Biochemist: How does an antibody grip a surface where greasy helical side chains lie among charged ones that prefer water? The target is the MPN domain of UPF0758 protein VV1_0825 from Vibrio vulnificus.

Target: ALTSPQHTKLYLSSMLRDRHREAFYVLFLDNQNRVIKDEVMFEGTIDAASVYPREVVKRALHYNAAALILAHNHPSGVAEPSQADRRITRRLSDALGLVDIRVLDHFVVGDGEVVSFAERGWI

Starting Fv: VH: QVQLVQSGAEVKKPGASVKVSCKGSGYDFSISKIHWVRQAPGQRLEWIGEILVFAEFPKYNQKFKGRVTLTVDISASTAYMELSSLRSEDTAVYYCARTRSLLGKALDIWGQGTLVTVSS VL: DVVMTQSPLSLPVTPGEPASISCRSSQSVVFRNGINKLNWYLQKPGQSPQLLIYGASNRYSGVPDRFSGSGSGTDFTLKISRVEAEDVGVYYCMQSLQTPFTFGQGTKVEIK

This is the structural model for those sequences.
Amino acid sequence: ALTSPQHTKLYLSSMLRDRHREAFYVLFLDNQNRVIKDEVMFEGTIDAASVYPREVVKRALHYNAAALILAHNHPSGVAEPSQADRRITRRLSDALGLVDIRVLDHFVVGDGEVVSFAERGWI
Amino acid sequence: QVQLVQSGAEVKKPGASVKVSCKGSGYDFSISKIHWVRQAPGQRLEWIGEILVFAEFPKYNQKFKGRVTLTVDISASTAYMELSSLRSEDTAVYYCARTRSLLGKALDIWGQGTLVTVSS
Amino acid sequence: DVVMTQSPLSLPVTPGEPASISCRSSQSVVFRNGINKLNWYLQKPGQSPQLLIYGASNRYSGVPDRFSGSGSGTDFTLKISRVEAEDVGVYYCMQSLQTPFTFGQGTKVEIK
């Protein structure tokens, strides 16, 4: 399973680094942090208008997830998260928390670098 | 500045229905749950149900299922509780209250209460 | 349903003295992440309930530090280190682990 930040970064980089548009990716985890399912949930500019908490919560409940890991790429190659990325993460964490599902981390994938919200102390 | 404001007191006859509104302000209403709790005279607080606002998904205390309907109008930041087939034992103060994540599902902000009196 | 039992149901206190309220649940209220889904509220005369303690021991914003919560599993305690006149009212514990969420009977605290 993807229990270390380093293994998670490598996996997400392999999935996201070659994308030409922003994609919002979710890893759905069980109680033992094993990946149940992973999928791209949203594409295009990632902001409050394009990321829908209802859809993320619905999918998480469908898979009976206990936790989520979020990720998205920056086609620019710059992995530094924006203010919008931080607001979306907080909003999703709050929404998922209402149904007892934790957001463990959010990774931003750039060209050759992956930034972890948890390592920044933002989660 | 964060508040829940409820509609005014109601007097109803047995068999009627009542719909109580609860308007939230000062916070992101959609990323919350709204709970409904009642208190009959001299009785403990009793949970009626909750609605997960952004999903418009209610859960009910089974005691009230079939008689209670919880809804929201997200654009108006307002939750509603409708209770039908009223009986005299439904006389109580009805409260709305919100939950945010990370508070252990605690009810951190409460409306002022709406007295519903059922008498013939 | 999870039954919540408070004791005492009536608690006359002298101002400045400590007060202690017990709440016991008929089954564990610990969620799988270790958090106790146990909350305390105060309902002052003529007012709506207000949150005091969440997660068994976390003081809600703005609540004076004379209030503290403790306990785990099925046995919980709310303590007031020095009761003040403004602390008069009915105190309720509530479990929020499973629906229906349920409250204790209430403990009426009053100045004697």

Structural biologist: It has to repay the cost of displacing that water. However believable, these structures and binding effects are computed, not measured. Numbering is sequential along each chain, and residues without a heavy-chain or light-chain label are the target's.

Biochemist: The first round is heavy-chain K33->F, in CDR-H1. What happens?

Structural biologist: The lysine lies against L98 and hydrogen-bonds to its backbone. The mutation is predicted to be damaging. No reliable binding arrangement emerges; perhaps the ring is too bulky here.

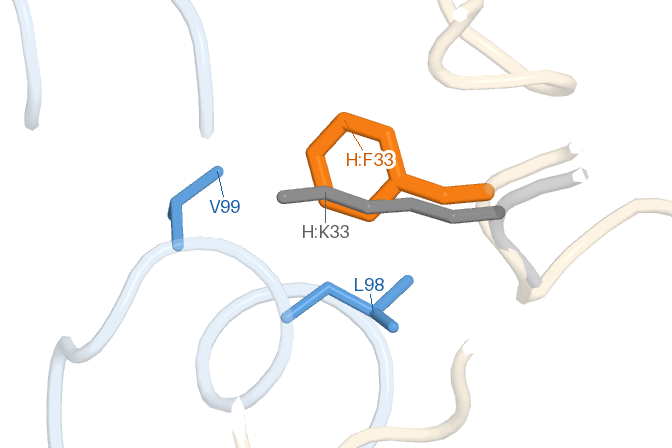
Heavy-chain K33->F, with the old side chain gray, the new one orange, and target L98 and V99 blue. Only one of the repeated predictions is pictured each time, with dashes for its possible hydrogen bonds; the text follows the consensus of the predictions, so the two can differ.

Biochemist: What about heavy-chain R100->M + S101->P, in CDR-H3?

Structural biologist: The arginine grazes L98, while the serine touches D94 and G97 and hydrogen-bonds to the D94 backbone. Predicted affinity falls. The new complex is uncertain, though proline's inability to donate that bond may contribute.

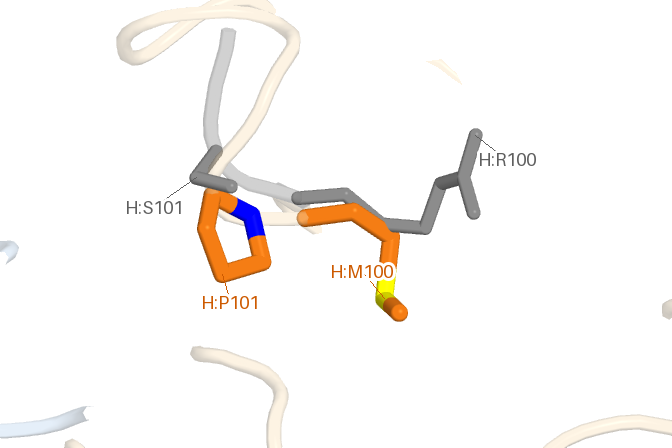
Heavy-chain R100->M + S101->P, with the old binder overlaid on the new pose.

Biochemist: And heavy-chain L102->K, in the same loop?

Structural biologist: The leucine has no consistent partner on the target. The change is computed to be favorable and gives us the current lead. Lysine just reaches D94, so a positive charge may suit this acidic neighborhood.

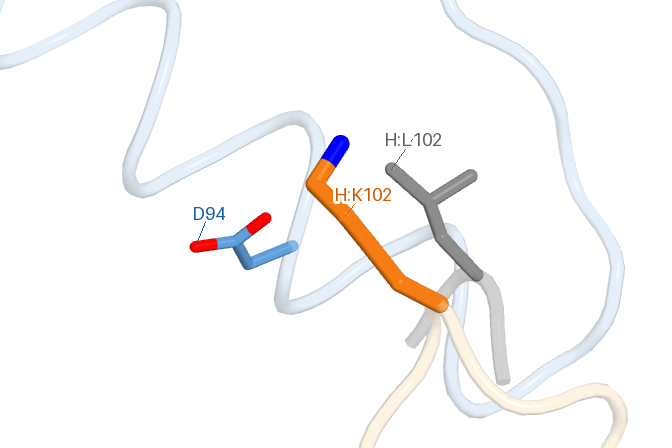
Heavy-chain L102->K beside target D94.

Biochemist: How does heavy-chain I31->S + light-chain R32->N fare?

Structural biologist: The CDR-H1 isoleucine rests on R91, D94 and A95. The CDR-L1 arginine touches N31 and A66, hydrogen-bonding to N31 and the D100 backbone. Predicted affinity falls sharply, and the binder cannot be placed reliably. Both shorter side chains probably surrender contacts, but their effects are inseparable.

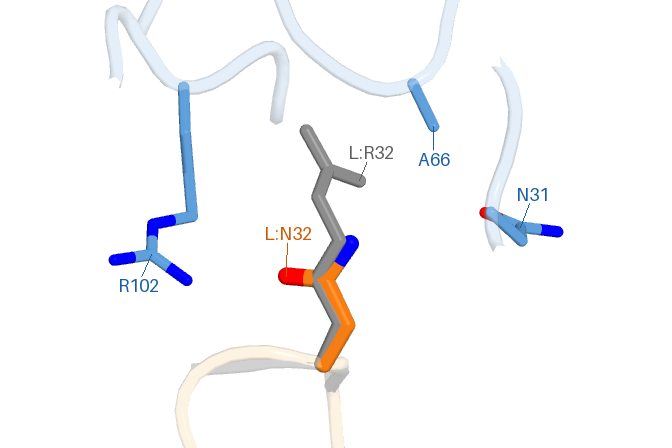
Light-chain R32->N near target N31, A66 and R102, with the old binder overlaid on the new pose.

Biochemist: Take heavy-chain F54->Y + K105->H.

Structural biologist: The CDR-H2 phenylalanine covers P53, R54, V57 and A95, and the CDR-H3 lysine forms a salt bridge with D100. The pair is predicted to be tolerated, without displacing the lead. Tyrosine hydrogen-bonds to the A95 backbone and histidine to D100, but heavy-chain K33 and S101 lose their bonds to the target backbone. Gains and losses may cancel.

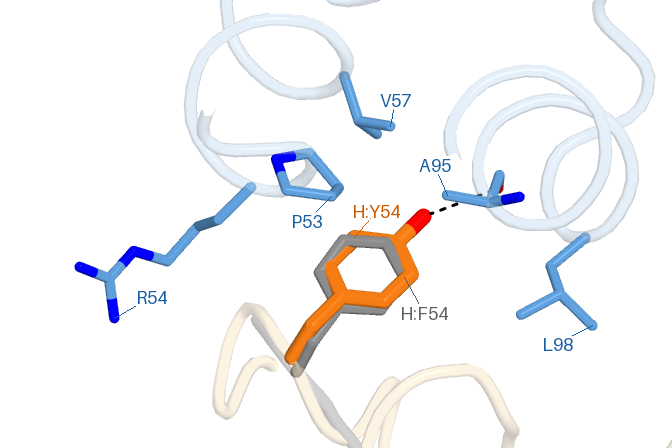
Heavy-chain F54->Y among target P53, R54, V57, A95 and L98.

Biochemist: What does light-chain F31->Y do?

Structural biologist: This CDR-L1 ring leans on D100. The mutation is computed to be slightly unfavorable. Tyrosine adds a hydrogen bond to the D100 backbone, but light-chain K37 loses its salt bridge there and heavy-chain S101 its bond to D94, possibly outweighing the gains.

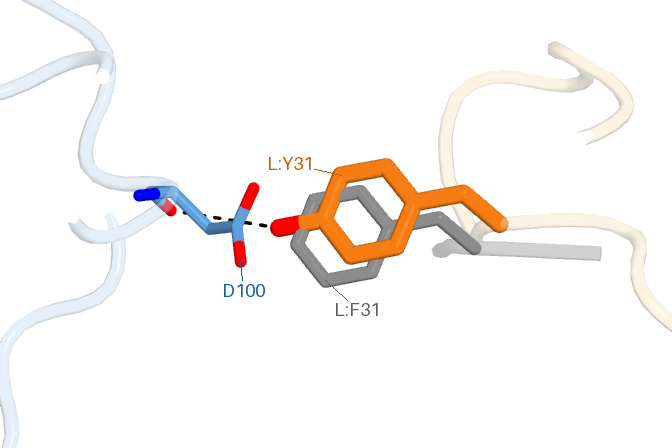
Light-chain F31->Y beside target D100.

Biochemist: And heavy-chain S101->P alone?

Structural biologist: In the current lead, serine contacts D94, G97 and L98 and hydrogen-bonds to the D94 backbone. Predicted affinity falls. Proline meets the same residues without that bond, and light-chain R32 loses its bond to the D100 backbone. Those polar losses are a plausible cause.

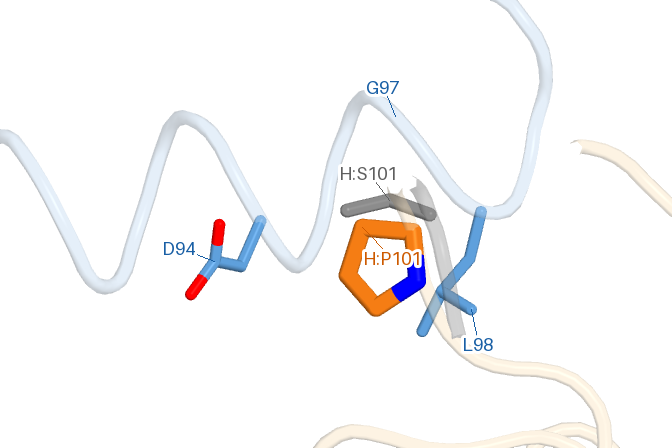
Heavy-chain S101->P with target D94, G97 and L98.

Biochemist: What comes of heavy-chain I31->N + K33->W?

Structural biologist: The isoleucine sits against R91, D94 and A95, and the lysine bonds to the L98 backbone. Together the mutations are predicted to be severely damaging. With no trustworthy structure, I can only suspect lost nonpolar contact, crowding by tryptophan, or both.

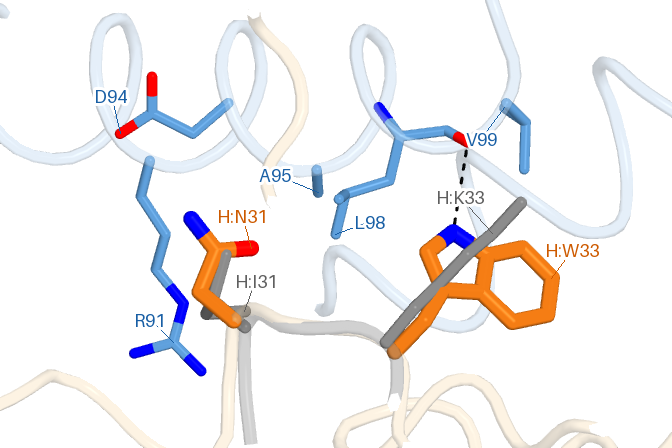
Heavy-chain I31->N + K33->W with target R91, D94, A95, L98 and V99.

Biochemist: How about heavy-chain F54->I + light-chain F31->Y?

Structural biologist: The first ring contacts P53, R54, V57 and A95, the second D100. Predicted affinity holds about level, so the lead stays. Isoleucine keeps P53 and R54, and tyrosine keeps D100. Heavy-chain E56 gains a salt bridge with R54 while heavy-chain S101 lets go of D94, perhaps an even trade.

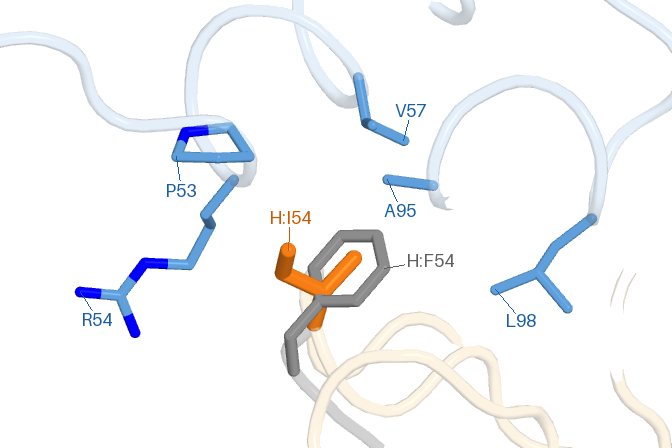
Heavy-chain F54->I among target P53, R54, V57, A95 and L98.

Biochemist: And heavy-chain F54->V + E56->K?

Structural biologist: The phenylalanine covers that same helical patch, and the glutamate only brushes R54. This round is computed to be roughly neutral and is not carried forward. Valine touches R54 and V57, while lysine finds no lasting partner. The patch apparently does not require an aromatic ring.

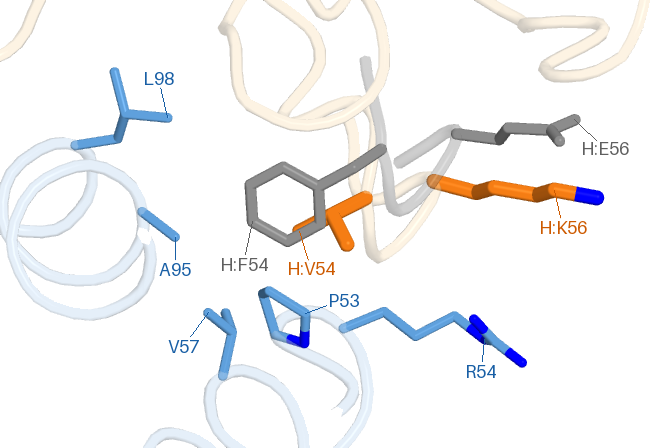
Heavy-chain F54->V + E56->K with target P53, R54, V57, A95 and L98.

Biochemist: What of heavy-chain L52->W + S101->A?

Structural biologist: The CDR-H2 leucine meets L98; the serine touches D94, G97 and L98 and bonds to the D94 backbone. The result is computed to be strongly unfavorable, with no dependable placement. Tryptophan may overfill the space by L98, and alanine lacks the hydroxyl, so either could be responsible.

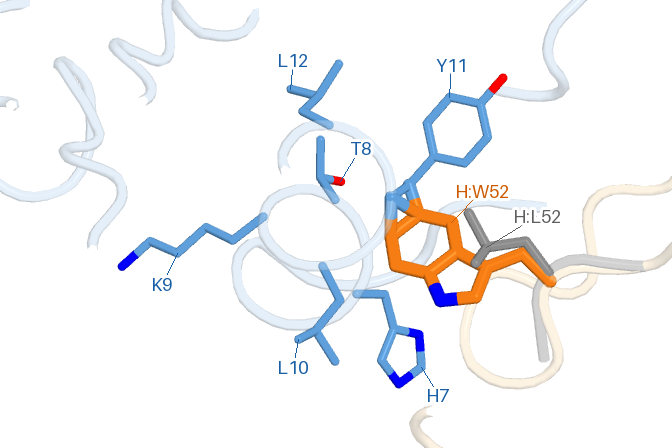
Heavy-chain L52->W with target H7, T8, K9, L10, Y11 and L12, the old binder overlaid on the new pose.

Biochemist: Consider heavy-chain K33->L + F54->I.

Structural biologist: The lysine bonds to the L98 backbone, and the phenylalanine spans P53, R54, V57 and A95. Predicted affinity rises sharply, making this the current lead. Leucine nestles against L98, and isoleucine against P53, R54 and V57. Heavy-chain L52, E56 and F57 engage V99, R54 and L61 respectively, though heavy-chain K105 loses its salt bridge. Aliphatic side chains plausibly fit this greasy patch without the cost of burying a charge, but neither mutation appears alone.

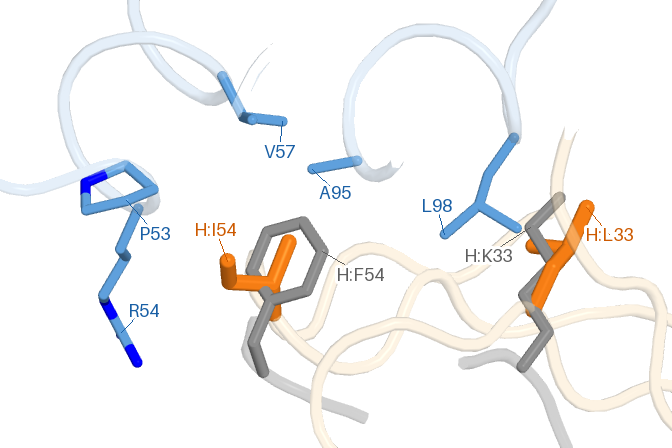
Heavy-chain K33->L + F54->I with target P53, R54, V57, A95 and L98.

Biochemist: What happens with heavy-chain S30->T + light-chain K37->R?

Structural biologist: The CDR-H1 serine hydrogen-bonds to R91, and the CDR-L1 lysine pairs with D100. The combination is predicted to be slightly advantageous, and both join the lead. Each interaction survives; heavy-chain I54 reaches A95, while heavy-chain S101 loses its bond to D94. These contacts don't clearly explain the small gain.

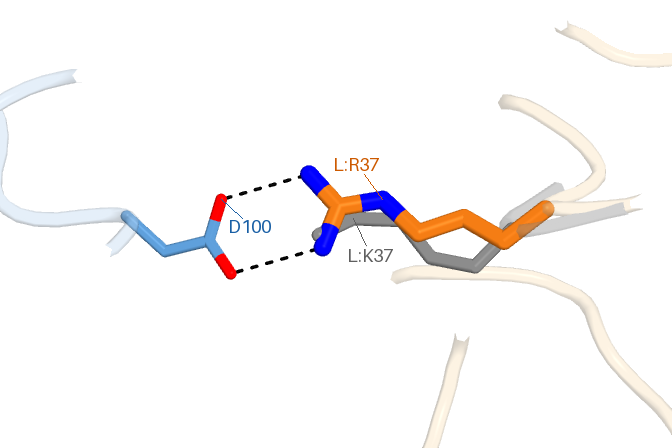
Light-chain K37->R beside target D100.

Biochemist: And heavy-chain D28->W + E56->G?

Structural biologist: Both acids form salt bridges, the CDR-H1 aspartate with R91 and the glutamate with R54. Replacing them is predicted to be damaging. Tryptophan lies against R91, glycine makes no stable contact, and heavy-chain T30 and I31 disengage from R91. Lost charge pairing is a likely cause, though I cannot apportion it.

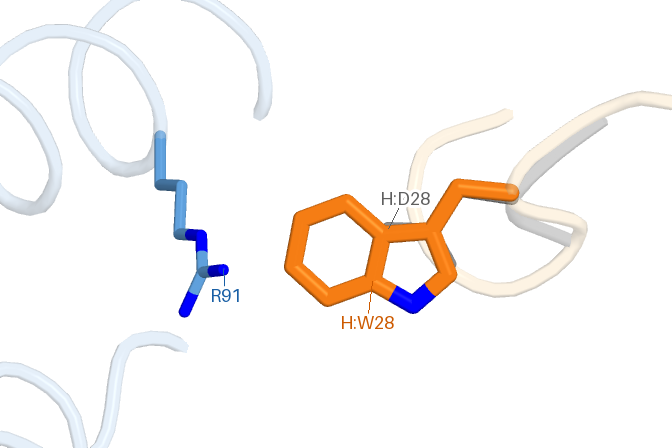
Heavy-chain D28->W beside target R91.

Biochemist: How does heavy-chain S101->P behave on the current lead?

Structural biologist: Here the serine only skims D94, G97 and L98. Predicted affinity rises, and the mutation is kept. Proline settles against D94 and L98. Earlier it displaced a hydrogen bond; with that bond already gone, its ring probably adds packing at little cost.

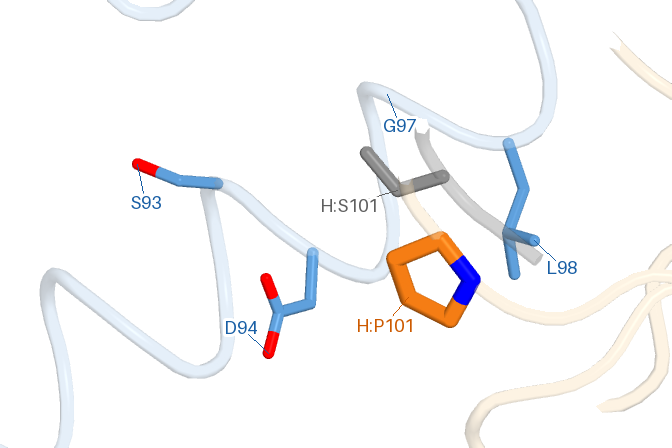
Heavy-chain S101->P with target S93, D94, G97 and L98.

Biochemist: What about heavy-chain R100->M by itself?

Structural biologist: The arginine makes only glancing contact with L98. The swap is predicted to be tolerated, leaving the lead unchanged. Methionine is equally peripheral, which may be why it matters little.

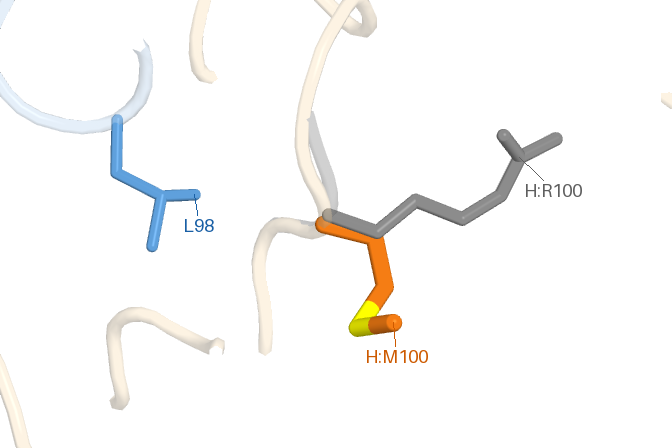
Heavy-chain R100->M near target L98.

Biochemist: And light-chain F31->R?

Structural biologist: The phenylalanine rests against D100. Its replacement is computed to be unfavorable. Arginine keeps that contact and adds both a salt bridge with D100 and a hydrogen bond to its backbone, so the contacts don't account for the decline.

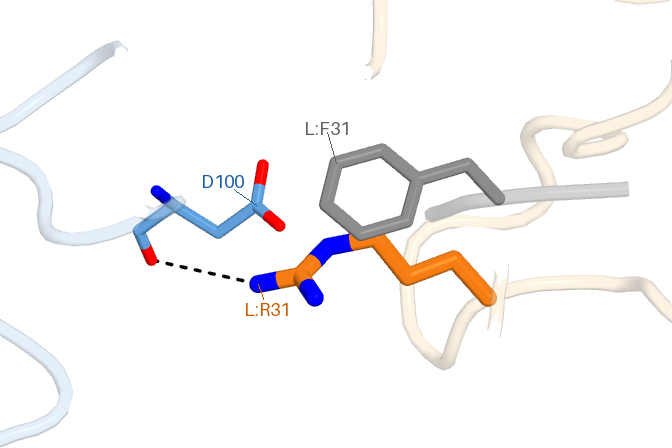
Light-chain F31->R beside target D100.

Biochemist: What does heavy-chain F57->Y do?

Structural biologist: This CDR-H2 ring lies against L61. Predicted affinity is essentially unchanged, and phenylalanine stays. Tyrosine makes the same contact, its hydroxyl apparently adding nothing.

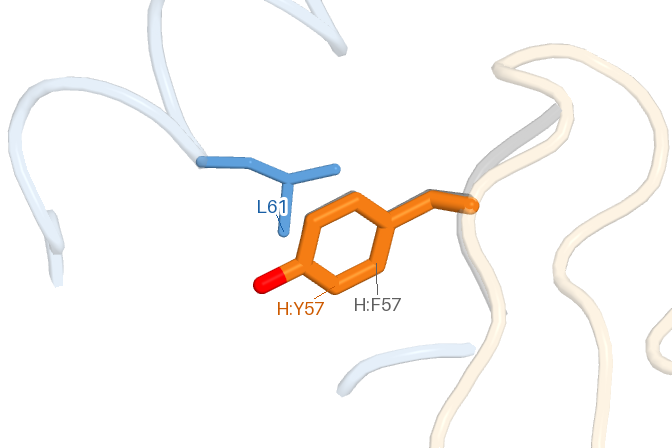
Heavy-chain F57->Y beside target L61.

Biochemist: Which design ranks best overall?

Structural biologist: The one carrying heavy-chain S30->T + K33->L + F54->I + S101->P + L102->K and light-chain K37->R. Its predicted binding is far better than the start's, and its interface is modelled with confidence.

Its sequences: VH: QVQLVQSGAEVKKPGASVKVSCKGSGYDFTISLIHWVRQAPGQRLEWIGEILVIAEFPKYNQKFKGRVTLTVDISASTAYMELSSLRSEDTAVYYCARTRPKLGKALDIWGQGTLVTVSS VL: DVVMTQSPLSLPVTPGEPASISCRSSQSVVFRNGINRLNWYLQKPGQSPQLLIYGASNRYSGVPDRFSGSGSGTDFTLKISRVEAEDVGVYYCMQSLQTPFTFGQGTKVEIK

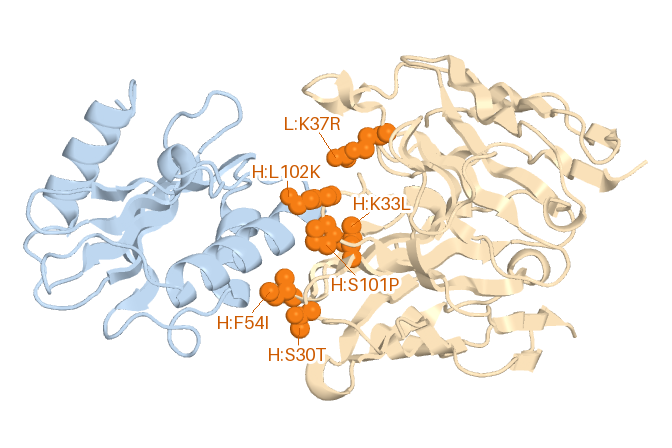
The whole final complex, with the target pale blue, the binder pale orange, and side chains that differ from the start as orange spheres.

Biochemist: So what does this target want from a binder?

Structural biologist: The predictions favor a nonpolar center of moderately sized side chains: heavy-chain I31 against A95 and its neighbors, heavy-chain L33 and L52 around L98 and V99, and heavy-chain I54 over P53, R54 and V57. That last position accepts several shapes, and either phenylalanine or tyrosine serves at heavy-chain 57 against L61.

Around the center they favor complementary polar groups: heavy-chain D28 and T30 for R91, heavy-chain E56 for R54, and light-chain R37 for D100, with phenylalanine at light-chain 31 alongside. Near D94, lysine is preferred to leucine at heavy-chain 102, and proline suits heavy-chain 101 in a setting where serine no longer makes its hydrogen bond.

They argue against aromatic bulk at heavy-chain 33 and, on the evidence of paired mutations only, against tryptophan at heavy-chain 52, small polar residues at heavy-chain 31, or removing both acids that face the target's arginines. Nor do they reward every added polar bond: tyrosine and arginine at light-chain 31 each gain bonding to D100 and still rank below phenylalanine.